Design review of a minibinder against an Archease domain-containing protein

A phenylalanine on the surface of a helix, with an aspartate and a serine about a turn to either side, marks this site on an Archease domain-containing protein from Neoptera.

Target sequence: MEVEFSKENFLLPETKYEYLDHTADVQLHAWGNSLQEAFEQCGVSMFGYMTELDYVSVEHCYEIEAKGDDLEGLLFHFLDELLFLFSAEPFLVCKKLEITKFDLENFEIVCRCYGEPFELGKHPQGTEVKAITYSAMQIVQNVEASNYEVFVIIDI

Starting minibinder, 66 residues: VAEEWAEFFRFTPEEMALYREFLAEEGIELDPDDPDFWQEFMTFKYFLRRGERISPEFLAALRARR

Backbone model:
């Protein structure tokens, strides 16, 4: 569902992700000072693999919901909802993700996704993400250090 | 434009044949010269890779674009 937001002085977070080699696939590695931030960074990293995010304008905001049966399932379905947002109307490339509900008791996410429809004439061609996988999925929670990391293998 | 979409998605002849068969089965007329052809194909591939039936909402949207 498209939502309204202010474009003026729109702020982007620091980049906290990287791509690791994993045979014929790629592994998203993202982190943050909270599990919520690690999830947000992981989602943005998926779009950063498909294009160069510096070419993406923040023109629209869409709200999505994701649910899981456990934490790993929640991460999987969160990324899968983002992939669907790109793969069907509105075909959004997300430059920033802002989780507004992060319910770890019921495994529910509500997220505001900021970006614009993908345009190959505007957005540099990266590599299409075919699917999210559970393969080697890892969620690392270092509560004392306030360091949270996620590892997700995507099929390319 | 259509050639750029085809290069990004790295579609296979098998995927394209399945997509055209799907369009014919549903009575939907789109061809590669229609700029929306590739966006609809993108959605079709998403469902195909999951072994899922395309949702009624997507079918309605596909037809409404015509």
């Amino acid at each position: 569902m498209e939502v309204e937001f202010s474009k003026e002085n729109f702020l982007l977070p620091e980049t906290k992700y990287e791509y690791l080699d994993h045979t014929a696939d790629v592994q998203l590695h993202a982190w943050g000072n909270s599990l919520q931030e690690a999830f947000e960074q992981c989602g943005v990293s998926m779009f950063g693999y498909m294009t160069e995010l510096d070419y993406v304008s923040v023109e629209h905001c869409y709200e999505i919901e994701a649910k899981g049966d456990d934490l790993e399932g929640l991460l999987f379905h969160f990324l899968d909802e983002l992939l669907f947002l790109f793969s069907a109307e509105p075909f959004l490339v997300c430059k920033k993700l802002e989780i507004t509900k992060f319910d770890l008791e019921n495994f529910e996410i509500v997220c505001r996704c900021y970006g614009e429809p993908f345009e190959l004439g505007k957005h540099p061609q990266g590599t299409e993400v075919k699917a999210i996988t559970y393969s080697a999925m890892q969620i690392v929670q270092n509560v004392e250090a306030s360091n949270y990391e996620v590892f997700v293998i995507i099929d390319i | 434009v259509a050639e750029e979409w085809a290069e990004f998605f790295r579609f296979t002849p098998e995927e394209m044949a399945l997509y055209r068969e799907f369009l014919a089965e549903e009575g939907i007329e789109l061809d590669p010269d229609d700029p929306d052809f590739w966006q609809e194909f993108m959605t079709f591939k998403y469902f195909l890779r999951r072994g899922e039936r395309i949702s009624p909402e997507f079918l309605a949207a596909l037809r409404a674009r015509r």

That phenylalanine is target Phe84, flanked by Asp80 and Ser87. The binder's third helix lies along these residues, its first helix covers the target loop from Phe118 to Glu128, and its fourth reaches target Glu89. Every structure and outcome here is computed, and none has been confirmed by experiment. All changes are to the binder.

1. Introducing Phe58Val leaves predicted affinity about the same. In the fourth helix, Phe58 has no consistent contact with the target, whereas valine rests against target Phe84. The added nonpolar contact brings no evident benefit, and the starting design stays.

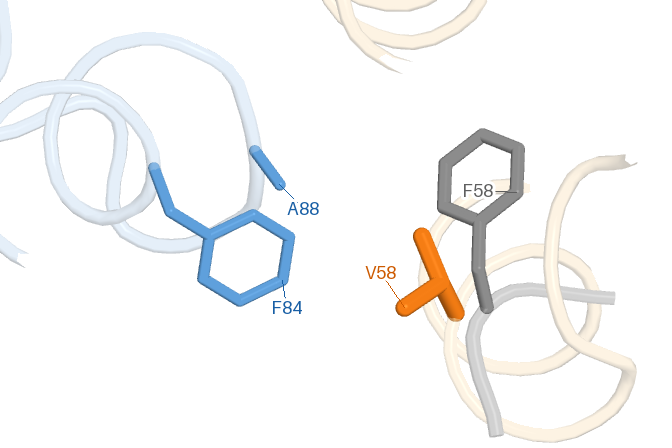
Phe58Val near target Phe84 and Ala88, with the old side chain in gray, the new one in orange and target residues in blue. The close-ups each come from a single predicted structure, whose polar contacts are dashed; some don't hold up in repeat predictions, and the text doesn't count them.

2. Glu4Arg yields a binder expected to grip the target about as firmly as the best design so far. The first-helix glutamate only grazes target Leu120, while arginine packs against it. This position appears to tolerate either charge, and the change is not kept.

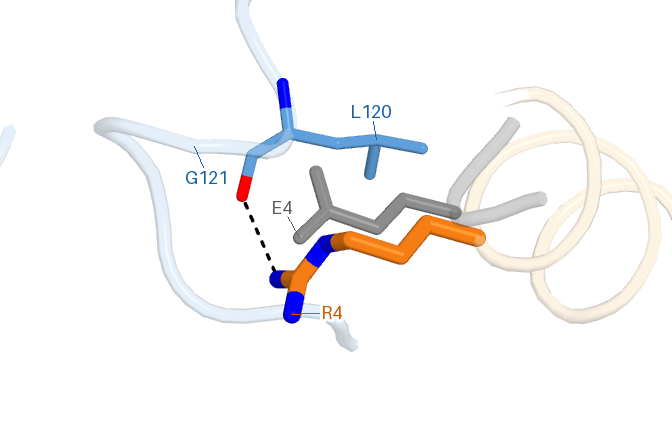
Glu4Arg beside target Leu120 and Gly121.

3. With Arg50Leu, modelled association is less favorable than for the best design so far. Arg50, in the third helix, forms a salt bridge with target Asp80, and the variant cannot be placed reliably on the target. Leucine has no charge to pair with the aspartate, which probably explains the loss. Arginine stays.

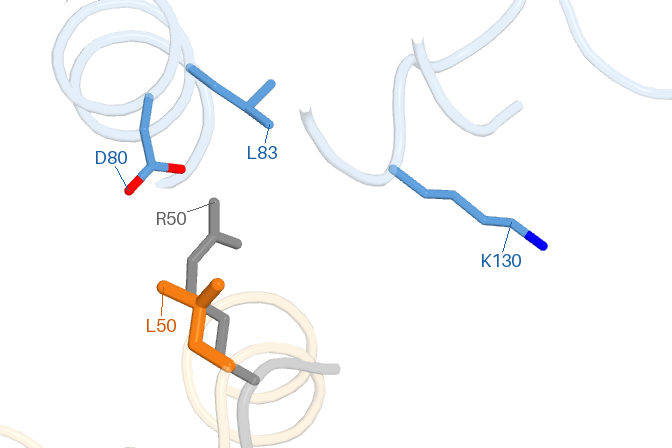
Arg50Leu with target Asp80, Leu83 and Lys130.

4. Tyr46Arg is predicted to lower binding sharply. From the third helix, Tyr46 hydrogen-bonds to target Asp80 and lays its ring against Leu83, Phe84 and Ser87. The variant has no dependable bound arrangement. Arginine could in principle pair with the aspartate, but it is probably a poor substitute for a ring on this largely nonpolar surface.

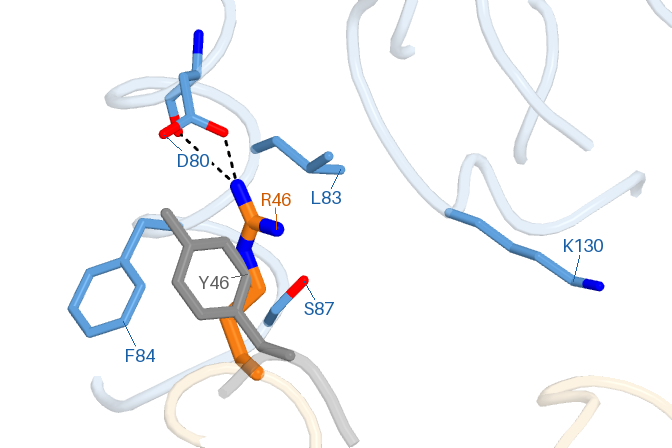
Tyr46Arg among target Asp80, Leu83, Phe84 and Ser87.

5. The Phe9Lys variant looks like a worse binder in the prediction than the best design so far. Phe9, at the end of the first helix, packs against target Glu128. Lysine offers that glutamate an opposite charge, yet the variant's placement is uncertain, suggesting that nonpolar packing matters more here than charge.

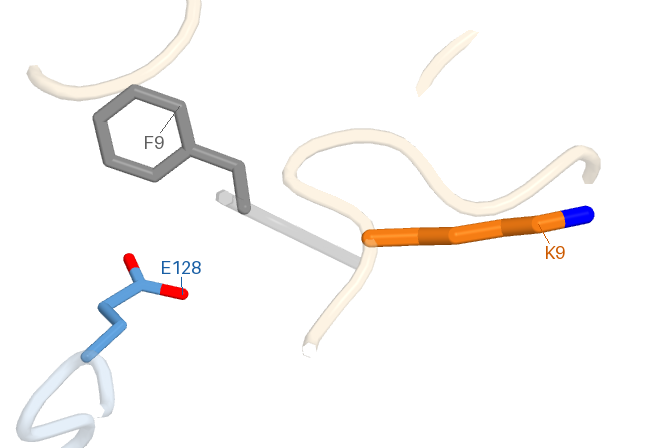
Phe9Lys near target Glu128, with the variant laid onto the earlier design's pose.

6. Introducing Phe9Asn and Arg65Leu together lowers predicted affinity. The first change removes the ring against target Glu128, and the second removes the fourth-helix arginine that forms a salt bridge with target Glu89. No reliable complex emerges, and either loss could be responsible. Neither change is kept.

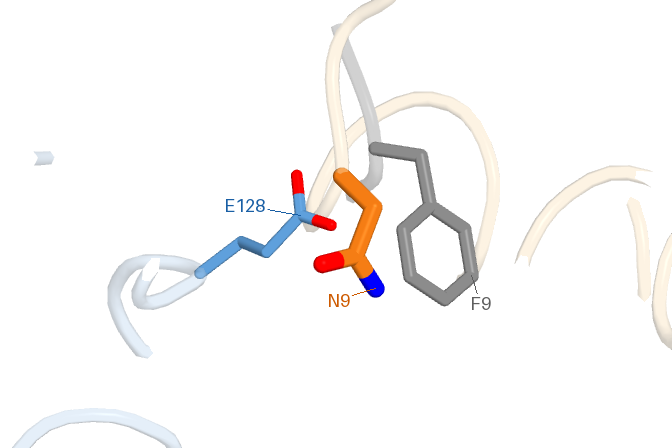
Phe9Asn near target Glu128, with the variant superimposed on the earlier design's pose.

7. Thr43Tyr yields a binder expected to hold the target far less firmly. Thr43, in the third helix, packs against target Ala88 and hydrogen-bonds to the backbone of target Ser87 through both its own backbone and its side chain. The variant's position is unresolved, but such a close approach probably leaves too little room for tyrosine.

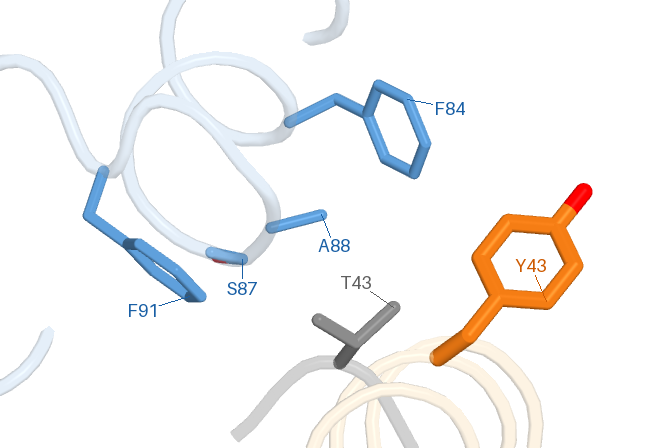
Thr43Tyr with target Phe84, Ser87, Ala88 and Phe91.

8. For the binder carrying Tyr46His, computed association is strongly disfavored relative to the best design so far. No trustworthy placement shows what becomes of the tyrosine's contacts. Histidine keeps a ring, but being shorter and more polar, it may be unable to reach target Asp80 while covering Leu83 and Phe84. The starting design still stands.

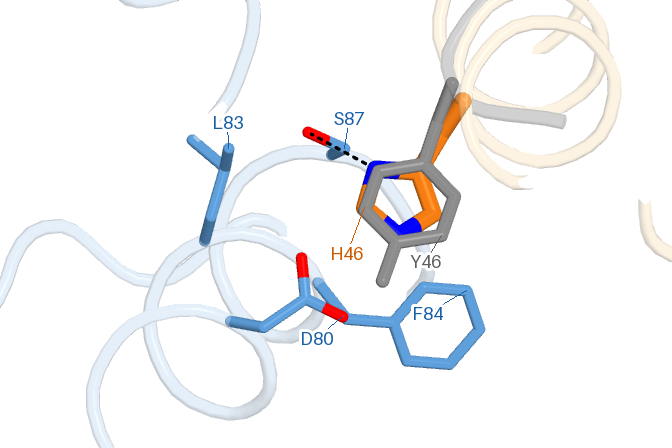
Tyr46His among target Asp80, Leu83, Phe84 and Ser87.

9. Phe9Leu is predicted to raise binding greatly. Leucine packs against target Glu128, just as phenylalanine does, so the contacts alone do not explain the gain. A smaller side chain that remains nonpolar may fit more comfortably beside the target loop. This variant becomes the best design so far, and Leu9 is carried forward.

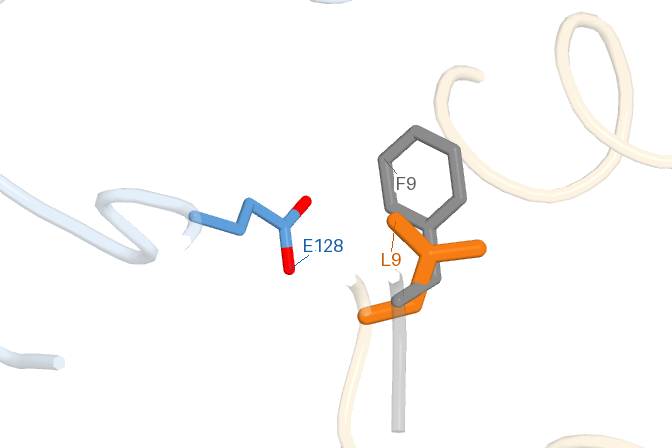
Phe9Leu beside target Glu128.

10. The variant combining Phe58Val and Leu62Trp is modelled as a better binder than the best design so far. Neither fourth-helix position holds a consistent target contact before or after. The gain may come from how the helix settles against the rest of the binder, and it cannot be assigned to either change alone. Both are carried forward.

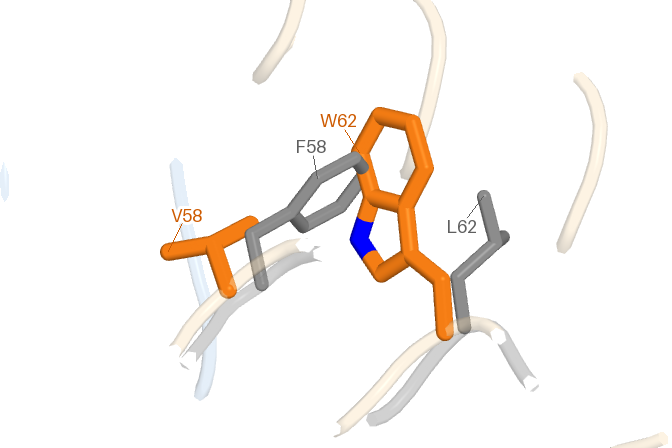
Phe58Val and Leu62Trp, with no target residue close enough to be drawn.

11. Introducing Glu4Arg into this updated binder keeps predicted affinity about level. Here glutamate packs against target Leu120, while arginine only brushes target Leu120, Gly121 and Gln125. As in variant 2, a shift in this contact seems to matter little, and Glu4 stays.

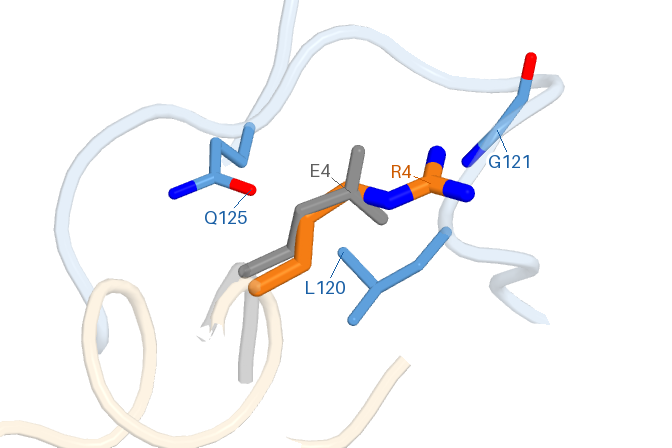
Glu4Arg with target Leu120, Gly121 and Gln125.

12. Glu4Phe with Glu7Gln yields a binder expected to grip less firmly. In the first helix, position 4 still packs against target Leu120 and position 7 still skims target Gln125. Binder Arg10 even gains a backbone hydrogen bond to target Glu128 and packing against target Lys130. These contacts do not account for the decline, and both changes are dropped.

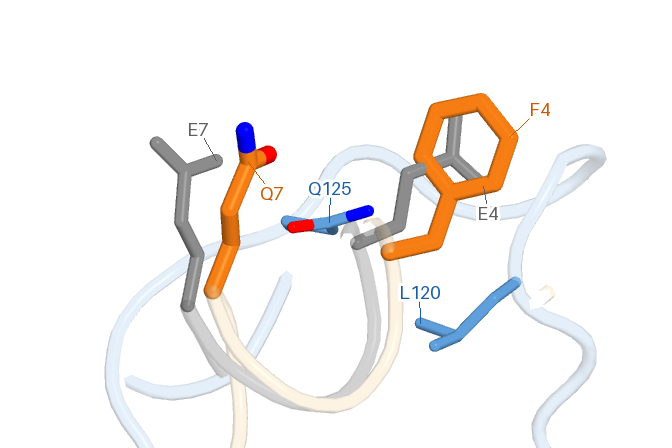
Glu4Phe and Glu7Gln near target Leu120 and Gln125.

13. With Arg49Asp, modelled association is on par with the best design so far. Arg49, in the third helix, packs against target Lys130 despite their like charges. Aspartate hardly reaches that lysine, while binder Arg50 gains a hydrogen bond to the lysine's backbone. Lost packing may offset the new bond and the relief of repulsion. Arg49 stays.

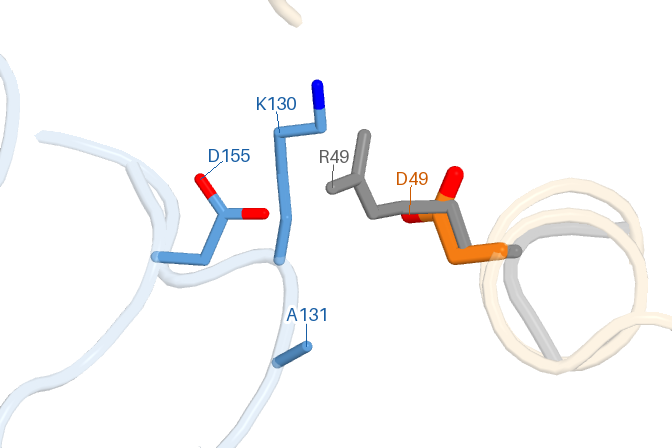
Arg49Asp with target Lys130, Ala131 and Asp155.

14. Glu7Val and Leu9Tyr together are predicted to lower binding sharply. Position 7 stays in slight contact with target Gln125. In this comparison Leu9 lightly touches target Glu128 and Lys130, and tyrosine grazes target Phe118 and Glu128. Binder Trp5 loses its packing against target Phe118, as does binder Phe8 against target Gly126 and Thr127. The bulkier tyrosine may displace the first helix, though the valine could also contribute. Neither is kept.

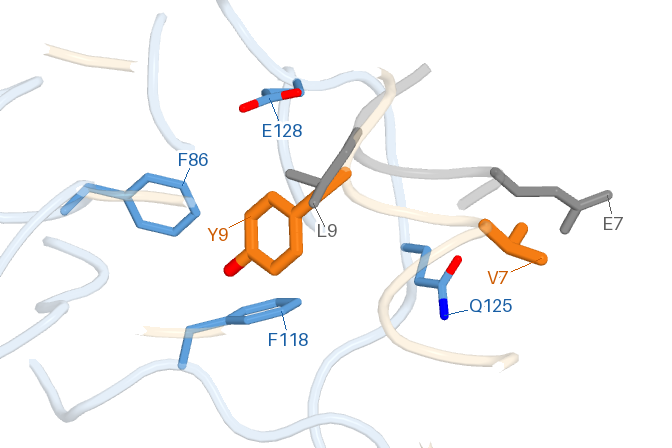
Leu9Tyr and Glu7Val with target Phe86, Phe118, Gln125 and Glu128.

15. The Glu40Leu variant looks like a better binder in the prediction than the best design so far. Neither side chain at this third-helix position steadily touches the target, but the fourth helix gains packing: binder Val58, Trp62 and Arg65 meet target Phe84, Phe91 and Glu89, respectively. Replacing a charge with a nonpolar group may help seat that helix indirectly. Leu40 is carried forward.

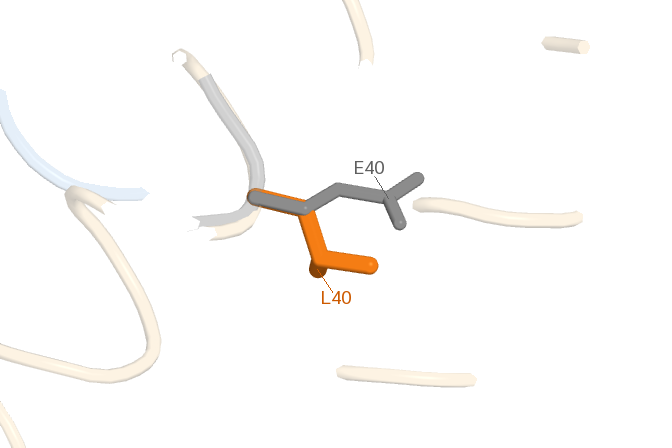
Glu40Leu, with no target residue near enough to be shown.

16. Introducing Leu9Lys greatly lowers predicted affinity. Lysine keeps the packing against target Glu128 and adds a salt bridge to it. However, binder Arg10 loses its backbone hydrogen bond to target Lys130, and binder Met42 no longer packs against target Ser87. Consistent with variant 5, a charge pair seems not to repay the cost of putting lysine here. Leucine stays.

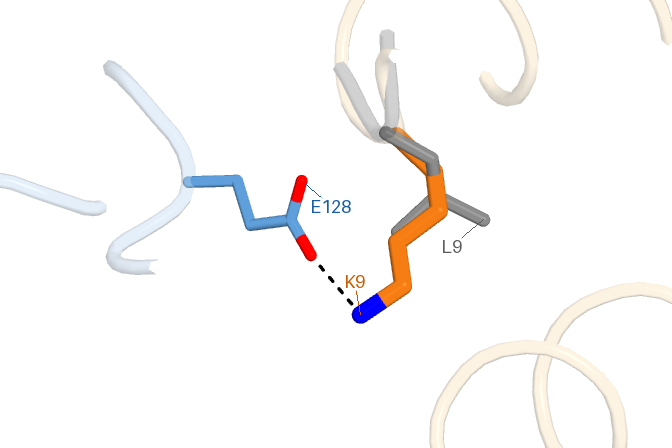
Leu9Lys beside target Glu128.

17. Thr43Val yields a binder expected to hold less firmly than the best design so far. Valine packs against target Ala88 and Phe91, but the threonine's hydrogen bonding to target Ser87 disappears, as does the packing of binder Leu9 against target Glu128. Since valine has nearly the same shape, the missing hydroxyl is the likely cause. Threonine stays.

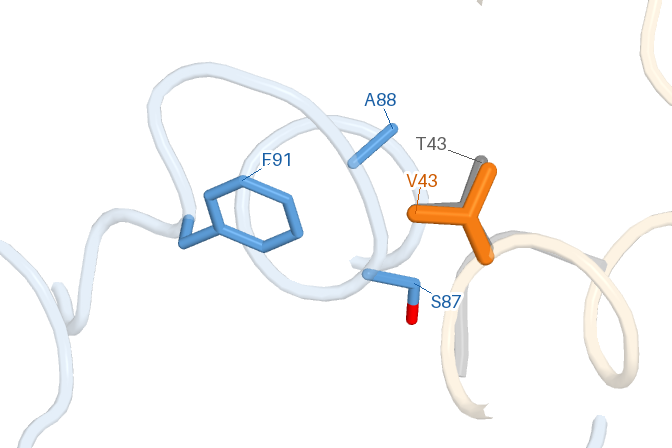
Thr43Val with target Ser87, Ala88 and Phe91.

18. For the binder carrying Tyr46Ile, computed association is disfavored. Isoleucine preserves packing against target Leu83, Phe84 and Ser87 but cannot hydrogen-bond to target Asp80. Together with the arginine and histidine variants, this suggests that the position needs both nonpolar coverage and a well-placed polar tip. Tyrosine stays.

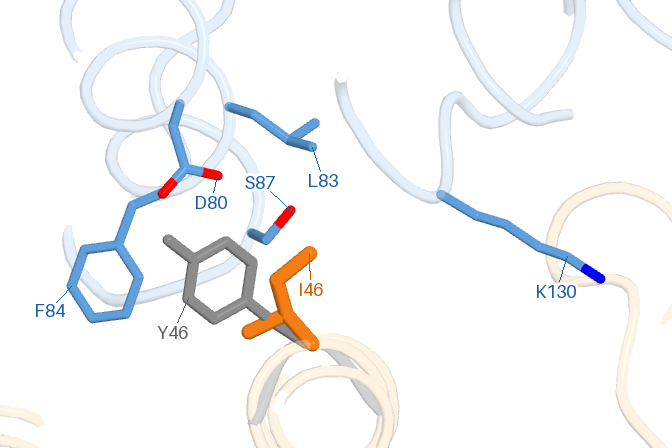
Tyr46Ile among target Asp80, Leu83, Phe84 and Ser87.

19. Gln39Ile is predicted to lower binding. Both side chains pack against target Phe91 from the third helix, but in the variant binder Arg10 loses its backbone hydrogen bond to target Lys130. The branched isoleucine may shift the binder enough to disturb that distant contact. The change is not kept.

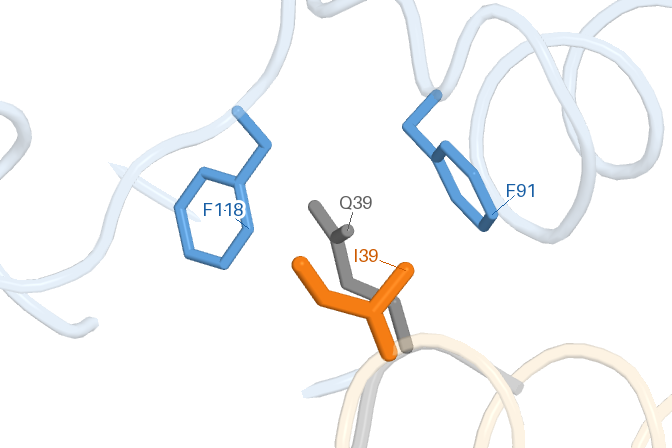
Gln39Ile near target Phe91 and Phe118.

The best design overall is variant 15, which carries Phe9Leu, Glu40Leu, Phe58Val and Leu62Trp. It is predicted to bind far better than the start, with a confidently modelled interface.

Final sequence: VAEEWAEFLRFTPEEMALYREFLAEEGIELDPDDPDFWQLFMTFKYFLRRGERISPEVLAAWRARR

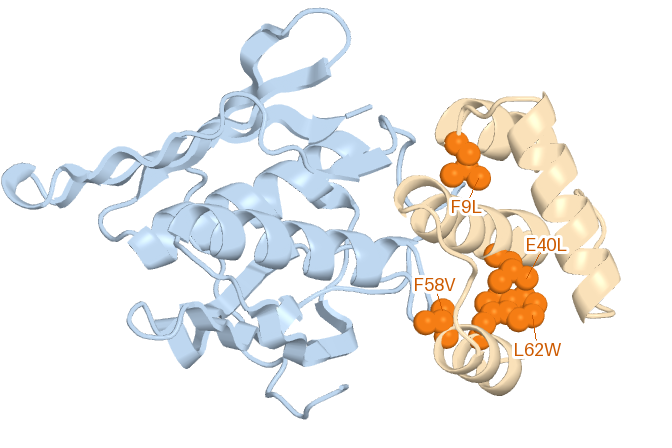
The whole final complex, with the target in pale blue, the binder in pale orange and side chains that differ from the start as orange spheres.

The predictions favor a third helix that combines packing with precise polar contacts. Binder Tyr46 covers target Leu83 and Phe84 while bonding to Asp80, binder Arg50 pairs with the same aspartate, and the small, hydroxyl-bearing Thr43 meets the backbone of target Ser87. Beside target Phe91, glutamine is preferred to isoleucine at binder position 39.

Against the target loop, they favor a medium-sized nonpolar side chain, leucine, at binder position 9. Binder Trp5, Phe8, Met42 and Phe47 supply further packing, and Lys45 pairs with target Glu128, although no variant tests these. Leucine at binder position 40 and the Val58 and Trp62 pair appear to help the fourth helix reach target Phe84 and Phe91, with binder Arg65 and Arg66 pairing with target Glu89.

Binder positions 4 and 49 tolerate charge reversal without predicted gain. The predictions argue against lysine or an aromatic ring at position 9, bulk or a missing hydroxyl at 43, and giving up either the tyrosine or the arginine that engages target Asp80.